# Side-chain swaps in a nanobody against a Bacillaceae response regulator

The binder covers a surface of helices, strands and connecting loops on its target, a response regulator transcription factor from Bacillaceae. Nonpolar side chains lie among charged ones on this surface, and the binder, a nanobody (VHH), meets it with all three complementarity-determining regions (CDRs). All structures and effects described here come from computation rather than experiment.

Target sequence: MKILIIEDEIRIGNLLKIYLERESFQVEAVLHGDTGLDRALHEHFDLIVLDVLMPGKDGFTVLEELRKIKTTPTIMLSAKCSEEDVKRGFDLGANDFIAKPFSPGMVVTKIKEILSIPS

Starting nanobody: EVQLVESGGGLVQPGGSLRLSCAASGYRVEYHIVGWFRQAPGQEREFVAKIFSFRDFTWYSDSAKGRFTISRDNAKNTVYLQMNSLKPEDTGVYFCAKISYIIGRQPIIESWGQGTQVTVSS

A model of the two together, with the target as the first chain:
């Protein structure tokens, strides 16, 4: 299964990639919302991890545009998780949220449950 | 396979209370959006309440706010709807649903339960 990570902080993207590749996922990480959206629309991915706060095209905008075309499972990753922000993300079509800071093990667990992968 | 089994419906007088249960199997309720919907005779199903997979945030219809409470028991893999101050207009079949995702406030339902009847009559 193939996962796209759209996250402007390279250390976070690399950490997630390591943990997910250990679980035998194929992982692509990109640093920009525009690049991430373009790849999500033109390539096959089984799940997207999408940071909310990014320079340029933010995660809410990426999700809104993605959902015009694709239903790829998408987990939002955010330092800002107010009730209003979370409800907005779900209303735009997110499948789940993860607050920063996060446990990489929790991210793996949420991905496996959304993809219906046995532990 | 995913299954949702509702229970706890019945006949109650106006002002009374009922607690509905939605027992899930084939998935974990803590990782998915779960909702309650209801259908009165001759009407479309309408949203009542949902509970998110994140921090147990909840969302209620205007008719449910202040009277109904959705909750989740992860150990029992069960979602509840506590209904207080029931009115005759709350009468209908109540369905539990596993929500895949939402687009423009339109929930996309992966699975429905079979429903449980709630009747509020004087």
């Amino acid at each position: 299964m193939k996962i796209l990570i759209i996250e402007d902080e390279i250390r976070i993207g690399n950490l997630l990639k390591i943990y997910l590749e250990r679980e035998s996922f194929q992982v692509e990480a990109v640093l920009h919302g525009d690049t991430g959206l373009d790849r999500a629309l033109h390539e096959h991915f089984d799940l997207i991890v999408l940071d909310v706060l990014m320079p340029g095209k933010d995660g809410f905008t990426v999700l809104e545009e993605l959902r015009k075309i694709k239903t790829t499972p998408t987990i939002m990753l955010s330092a800002k998780c107010s009730e209003e922000d979370v409800k907005r993300g779900f209303d735009l079509g997110a499948n789940d949220f993860i607050a920063k800071p996060f446990s990489p093990g929790m991210v793996v667990t949420k991905i496996k449950e959304i993809l219906s992968i046995p532990s | 396979e995913v299954q949702l089994v509702e229970s706890g419906g019945g006949l109650v007088q106006p002002g009374g209370s009922l607690r509905l249960s939605c027992a899930a199997s084939g998935y974990r309720v803590e990782y998915h959006i779960v909702g309650w919907f209801r259908q009165a005779p001759g009407q479309e199903r309408e949203f009542v309440a949902k509970i998110f997979s994140f921090r147990d945030f909840t969302w209620y219809s205007d008719s449910a706010k202040g009277r109904f409470t959705i909750s989740r028991d992860n150990a029992k893999n069960t979602v509840y709807l506590q209904m207080n101050s029931l009115k005759p207009e709350d009468t209908g079949v109540y369905f539990c649903a596993k929500i895949s995702y939402i687009i423009g406030r339109q929930p996309i339902i992966e699975s429905w339960g079979q429903g449980t009847q709630v009747t509020v009559s004087s």

Residues are numbered sequentially along each chain, not by an antibody scheme. Each step applies one or more swaps to the template, the best design so far, and is compared with it.

## 1. H32Y/W59Y/S100D

In the starting nanobody, His32 (CDR1) hydrogen-bonds to target Glu113, Trp59 (CDR2) rests against target Lys87, and the backbone of Ser100 (CDR3) hydrogen-bonds to target Asn95. With the template as the baseline, these swaps lower predicted affinity, and they are dropped. The variant cannot be placed reliably on the target, so its contacts are unknown and no single swap can be blamed.

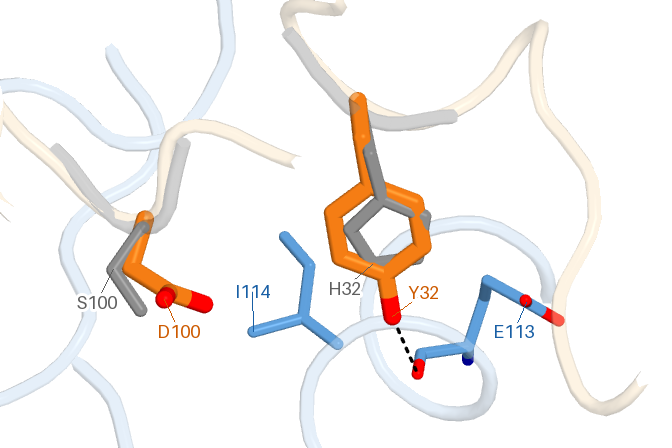
H32Y and S100D with target Glu113 and Ile114, showing old side chains in gray, new ones in orange and target residues in blue. Throughout, dashed lines are the polar contacts of just the one model drawn; the text counts only contacts that most of the models share.

## 2. S53H/Y101N/I103Q

Ser53 in CDR2 hydrogen-bonds to target Asp96. In CDR3, Tyr101 contacts target Thr71, while Ile103 grazes target Arg67 and Asp91. Swapping in S53H/Y101N/I103Q is predicted to leave a weaker binder, so the template stands. The new contacts are uncertain, but histidine may be too large to reproduce the serine's hydrogen bond, and both CDR3 swaps give up nonpolar surface.

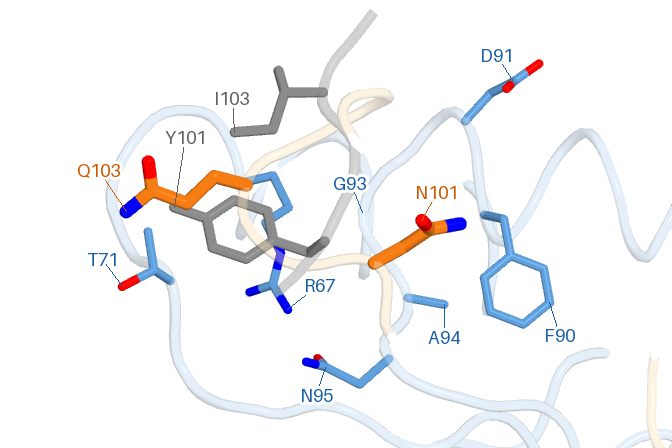
Y101N and I103Q with target residues including Arg67, Thr71 and Asp91.

## 3. F52G/W59Y/Y101I

Phe52 in CDR2 lies against target Lys87 and Phe90. Binder Trp59 shares the Lys87 contact, and binder Tyr101 meets target Thr71. Predicted affinity is sharply down, and the swaps are discarded. No dependable binding geometry emerges. Glycine could loosen CDR2 and tyrosine offers a smaller ring than tryptophan, but this step cannot separate the effects.

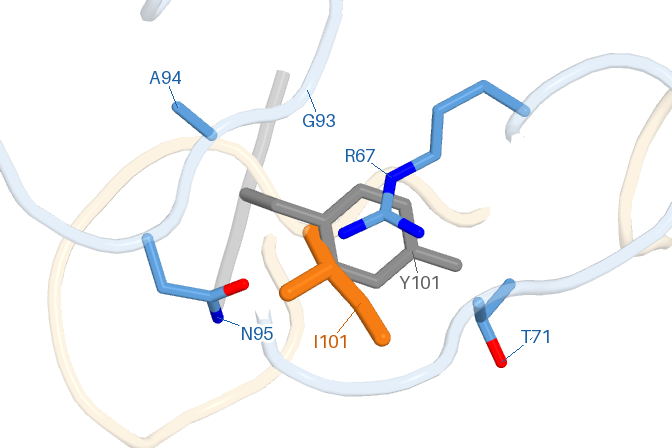
Y101I with target Arg67, Thr71, Gly93, Ala94 and Asn95.

## 4. I102Q

Ile102 in CDR3 forms a backbone-to-backbone hydrogen bond with Gly93 in a target loop. For I102Q, predicted binding is lower, and isoleucine stays. The modelled complex is too uncertain to assign contacts. Glutamine has the same backbone groups, so the side chain may matter indirectly, perhaps because β-branched isoleucine helps hold CDR3 in shape.

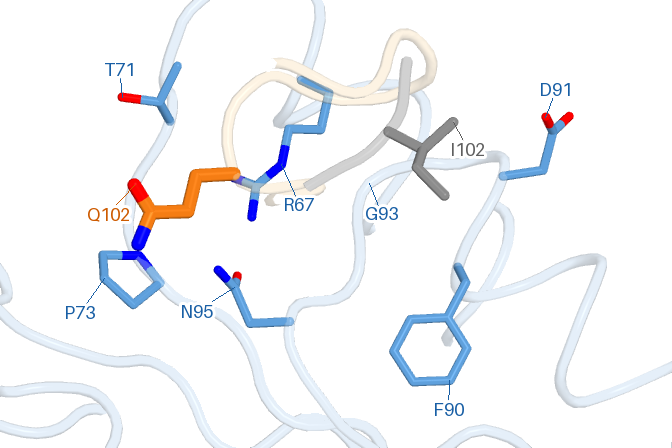
I102Q, overlaid on the template's pose, with target residues including Phe90, Asp91 and Gly93.

## 5. R105N

Arg105 in CDR3 leans on Asp91 in a target helix. If the binder undergoes R105N, its complex is expected to form more readily, and this variant becomes the template. Asn105 only brushes target Asp91, and binder Phe52 loses its contact with target Lys87. These changes do not explain the gain, although they suggest that the arginine's contact is dispensable.

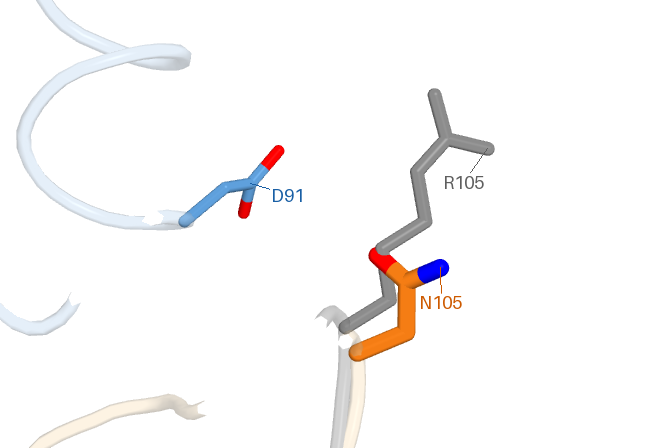
R105N with target Asp91.

## 6. I33L/F57P/Y101E

Ile33 (CDR1) contacts target Phe90, Phe57 (CDR2) covers target Glu83 and Val86, and Tyr101 (CDR3) meets target Thr71 and Gly93. Relative to the template, the swaps greatly lower predicted affinity and are not kept. The variant has no trustworthy placement. Proline may distort CDR2 while removing an aromatic ring, and glutamate may be costly to bury, though neither is tested alone.

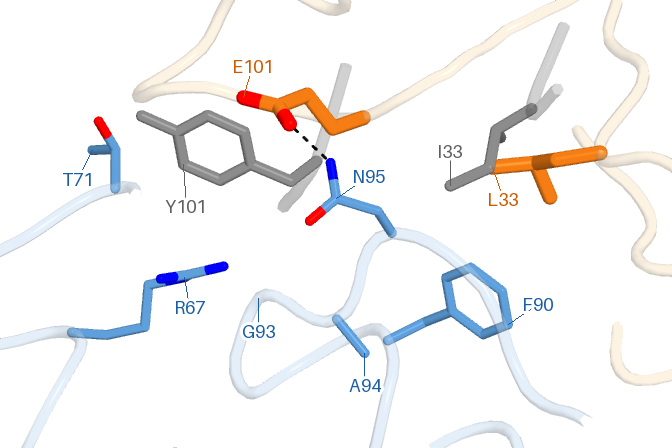
Y101E and I33L with target residues including Thr71, Phe90 and Gly93.

## 7. S53V/F54W/Y101W

Binder Ser53 bonds to target Asp96, and its CDR2 neighbor Phe54 sits in a nonpolar patch of target Cys81, Val86, Phe97, Ile98 and Ala99. Binder Tyr101 touches target Thr71 and Gly93. Swapping in S53V/F54W/Y101W is predicted to give a far weaker binder, leaving the template unchanged. The new contacts cannot be read with confidence. Valine lacks the hydroxyl of serine, and either tryptophan could be too bulky for its site.

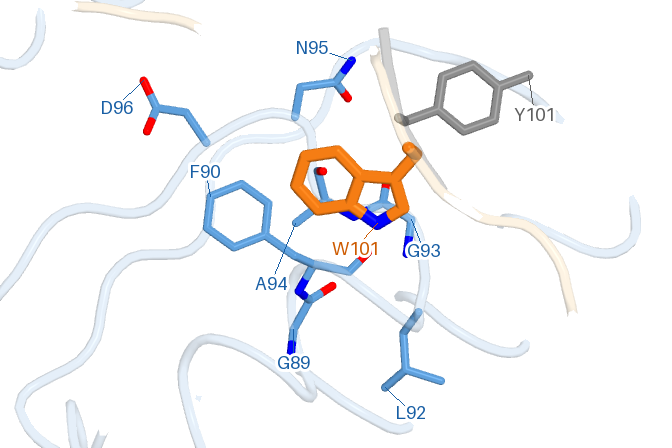
Y101W, overlaid on the template's pose, with target residues including Phe90, Gly93 and Asn95.

## 8. S53I

This swap changes only binder Ser53, the hydrogen-bond partner of Asp96 on a target strand. Computed affinity falls steeply, and serine is retained. Although the bound geometry is unresolved, isoleucine plausibly crowds the carboxylate while offering it no hydrogen bond. A need for a small polar residue here would also fit the histidine and valine variants.

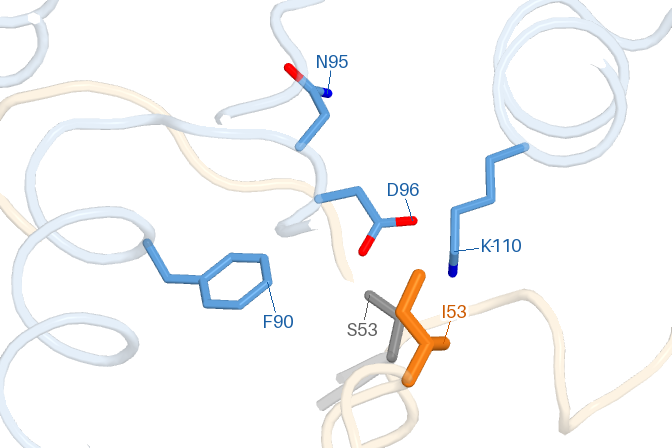
S53I with target Phe90, Asn95, Asp96 and Lys110.

## 9. F52S/F57Y/N105R

Binder Phe52 contacts target Phe90, and binder Phe57 contacts target Glu83 and Val86. Binder Asn105, which skims target Asp91, reverts to arginine. For F52S/F57Y/N105R, predicted binding is higher, and all three swaps enter the template.

Ser52 and Tyr57 keep their predecessors' partners, while Arg105 makes no lasting contact. Binder Trp59 now reaches target Phe90 and hydrogen-bonds to target Asp91, and binder Tyr101 gains a contact with target Arg67. The backbone of binder Arg28 loses its bond to target Glu113. A smaller residue at position 52 may let Trp59 settle against the helix, but no variant isolates that swap.

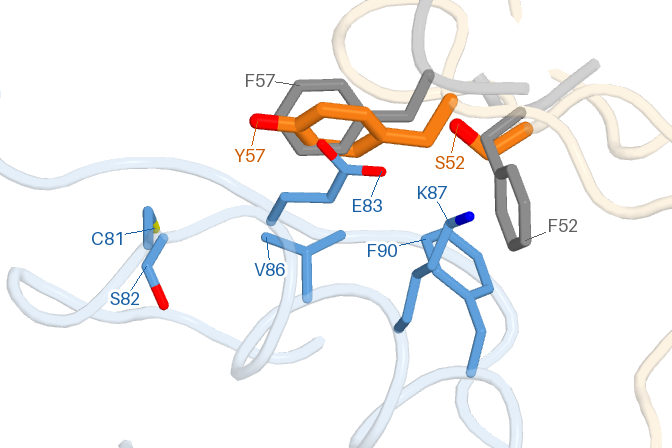
F57Y and F52S with target residues including Glu83, Val86, Lys87 and Phe90.

## 10. F54M

Binder Phe54 now touches target Phe90 as well as Cys81, Val86, Phe97, Ile98 and Ala99. With F54M, the complex is expected to form far less readily, so phenylalanine stays. The variant's position on the target is uncertain. Methionine is nonpolar but flexible, which suggests that this patch favors the shape of a flat, rigid ring over hydrophobicity alone.

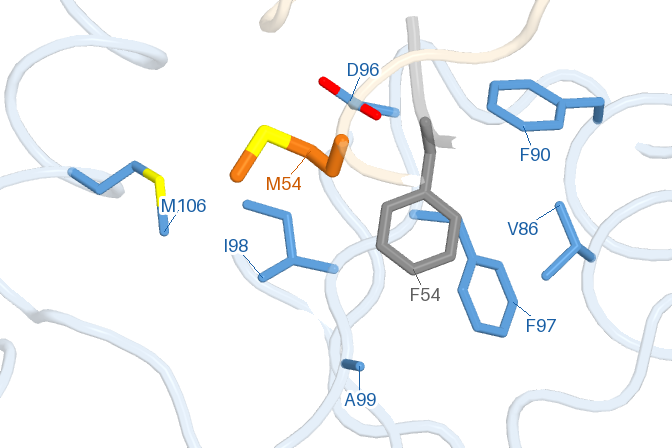
F54M with target residues including Val86, Phe90, Phe97, Ile98 and Ala99.

## 11. Y57F/W59Y/Y101I

Binder Tyr57 covers target Glu83 and Val86. Binder Trp59 lies against target Lys87 and Phe90 and bonds to Asp91, while binder Tyr101 meets target Arg67, Thr71 and Gly93. Against the template, these swaps greatly lower predicted affinity and are set aside. No reliable contacts can be assigned. Loss of the tryptophan's broad ring and hydrogen bond is a plausible cause, since W59Y also appears in steps 1 and 3, though never alone.

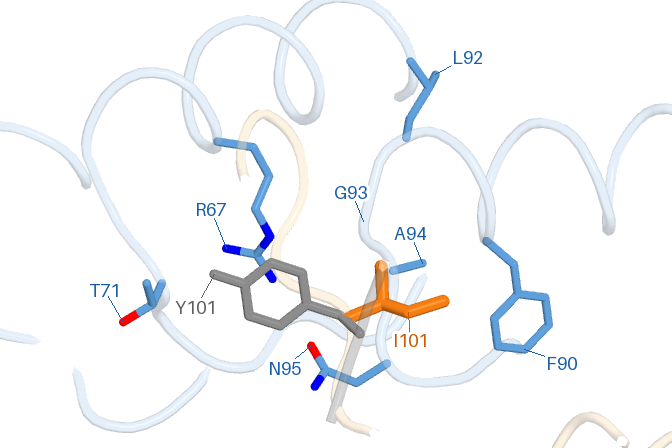
Y101I, overlaid on the template's pose, with target residues including Arg67, Thr71 and Gly93.

## 12. Y27M/H32D/Y101I

In CDR1, Tyr27 has no persistent target contact, whereas His32 rests on target Glu113 and hydrogen-bonds to its side chain and backbone. Binder Tyr101 touches target Arg67, Thr71 and Gly93. Swapping in Y27M/H32D/Y101I is predicted to leave a much weaker binder, and the template stands.

Ile101 keeps the tyrosine's partners, but neither Met27 nor Asp32 engages the target steadily. Aspartate probably forfeits the histidine's bonds and is repelled by target Glu113. An effect of Met27 on the shape of CDR1 is also possible.

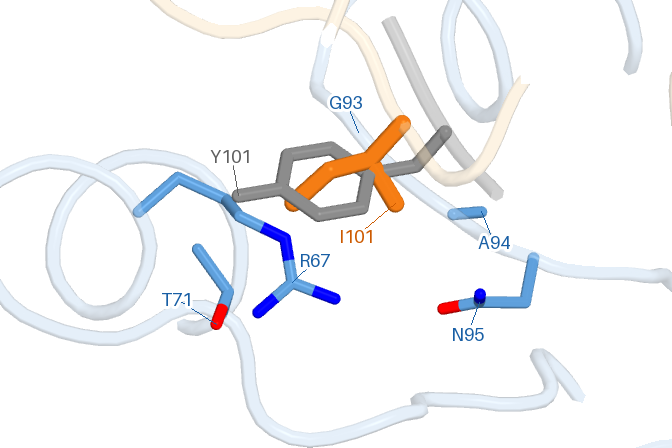
Y101I with target Arg67, Thr71, Gly93, Ala94 and Asn95.

## 13. Y101I

Here the only residue changed is binder Tyr101, which contacts target Arg67, Thr71 and Gly93. Predicted affinity is up, and Y101I joins the template. Ile101 keeps those contacts and also touches target Asn95, although the backbone of binder Ser100 loses its bond to that residue. A compact aliphatic side chain may fit these target loops more closely. The result points to the accompanying swaps as the source of the losses in steps 11 and 12, and probably step 3.

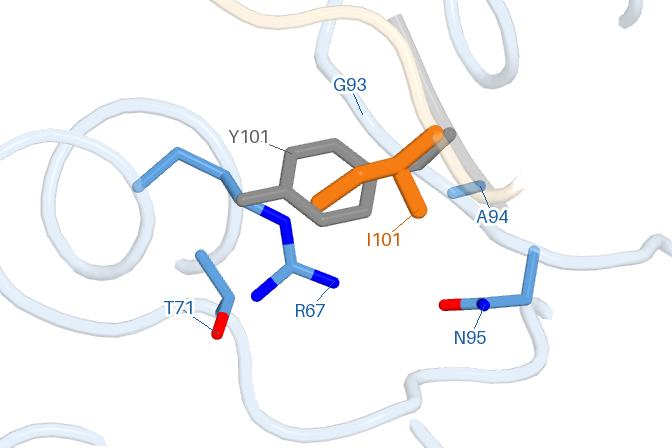
Y101I with target Arg67, Thr71 and the segment from Gly93 to Asn95.

## 14. Y57H

Tyr57 in CDR2 lies over Glu83 and Val86 on a target helix. For Y57H, modelled binding is much lower, and tyrosine is kept. The variant adopts no well-defined binding mode. Phenylalanine and tyrosine both make these contacts, so the smaller, more polar histidine ring may cover the valine poorly.

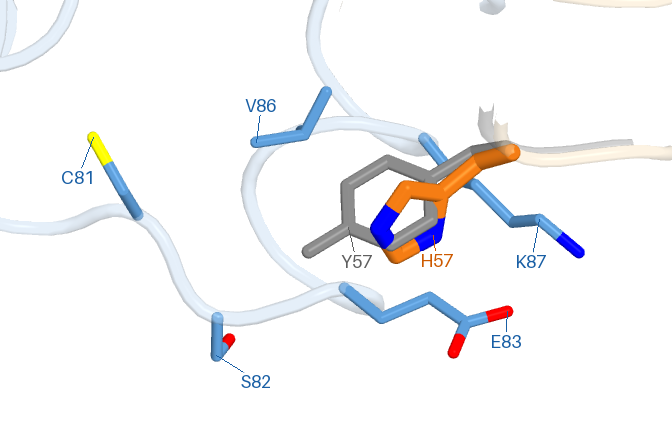
Y57H, overlaid on the template's pose, with target Cys81, Ser82, Glu83, Val86 and Lys87.

## 15. I33S/F54I/W59K

Binder Ile33, Phe54 and Trp59 all touch target Phe90. Phe54 also fills the nonpolar patch, and Trp59 engages target Lys87 and Asp91. If the binder takes these swaps, its complex is predicted to form far less readily, and they are not carried forward. The resulting interface is uncertain. Together they probably dismantle the hydrophobic cluster around target Phe90, and the new lysine may be repelled by target Lys87.

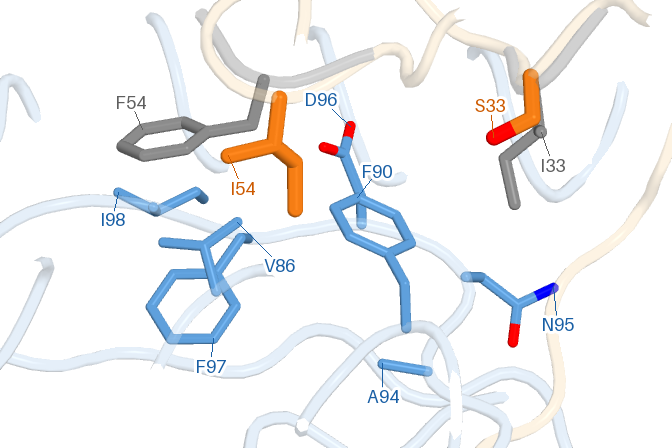
F54I and I33S, overlaid on the template's pose, with target residues including Val86, Phe90, Phe97 and Ile98.

## 16. I33Y

Ile33 in CDR1 sits against target Phe90. With the template as the baseline, I33Y greatly lowers predicted affinity, so isoleucine remains. The variant cannot be positioned with confidence, but tyrosine may simply be too large for the space beside the target's ring.

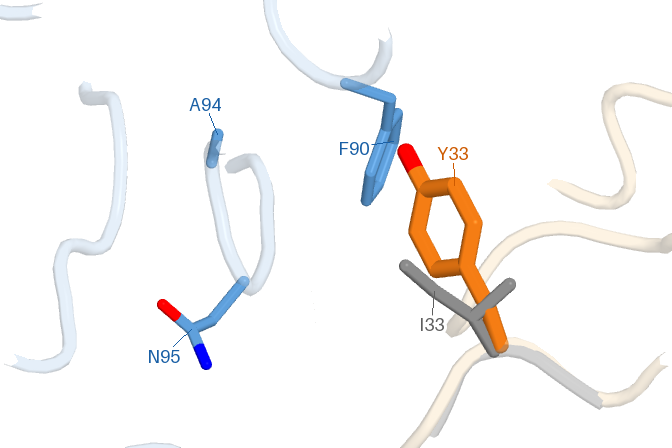
I33Y, overlaid on the template's pose, with target Phe90, Ala94 and Asn95.

## The resulting design and the target's preferences

The best design is the template from step 13, which differs from the start by F52S/F57Y/Y101I, since step 9 reverses R105N. It is predicted to bind far better than the starting nanobody, and its interface is modelled with moderate confidence.

Final nanobody: EVQLVESGGGLVQPGGSLRLSCAASGYRVEYHIVGWFRQAPGQEREFVAKISSFRDYTWYSDSAKGRFTISRDNAKNTVYLQMNSLKPEDTGVYFCAKISIIIGRQPIIESWGQGTQVTVSS

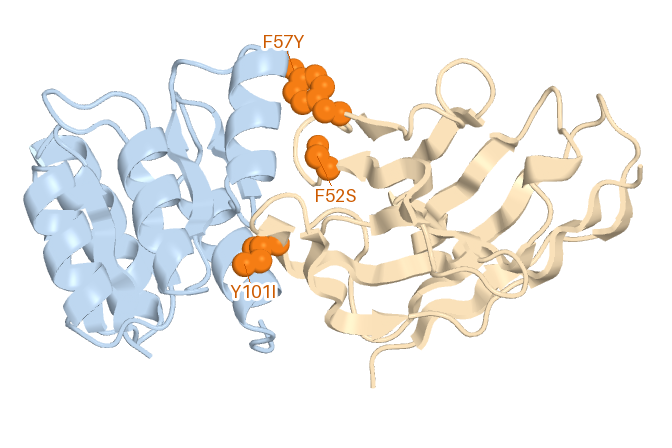
The whole final complex, with the target in pale blue, the binder in pale orange and the side chains that differ from the start as orange spheres.

The predictions favor a closely fitted nonpolar core, supplied mainly by CDR2. Binder Phe54 covers the patch around target Val86, Phe97 and Ile98, while binder Ile33 and Trp59 meet target Phe90. A small serine at position 52 and tyrosine at 57 suit this arrangement, though their individual contributions are unresolved. In CDR3, isoleucine is preferred to tyrosine at position 101 and to glutamine at 102.

Around the core, the predictions favor polar partners for the target's acidic residues. Binder Ser53 hydrogen-bonds to target Asp96, and target Asp91 takes a hydrogen bond from binder Trp59 and a salt bridge from binder Lys50. Binder Arg28, Tyr31 and His32 gather around target Glu113.

Single swaps argue most strongly against tyrosine at binder position 33, isoleucine at 53, methionine at 54 and histidine at 57. Combined swaps argue, less directly, against replacing Trp59 or placing an acid at position 32.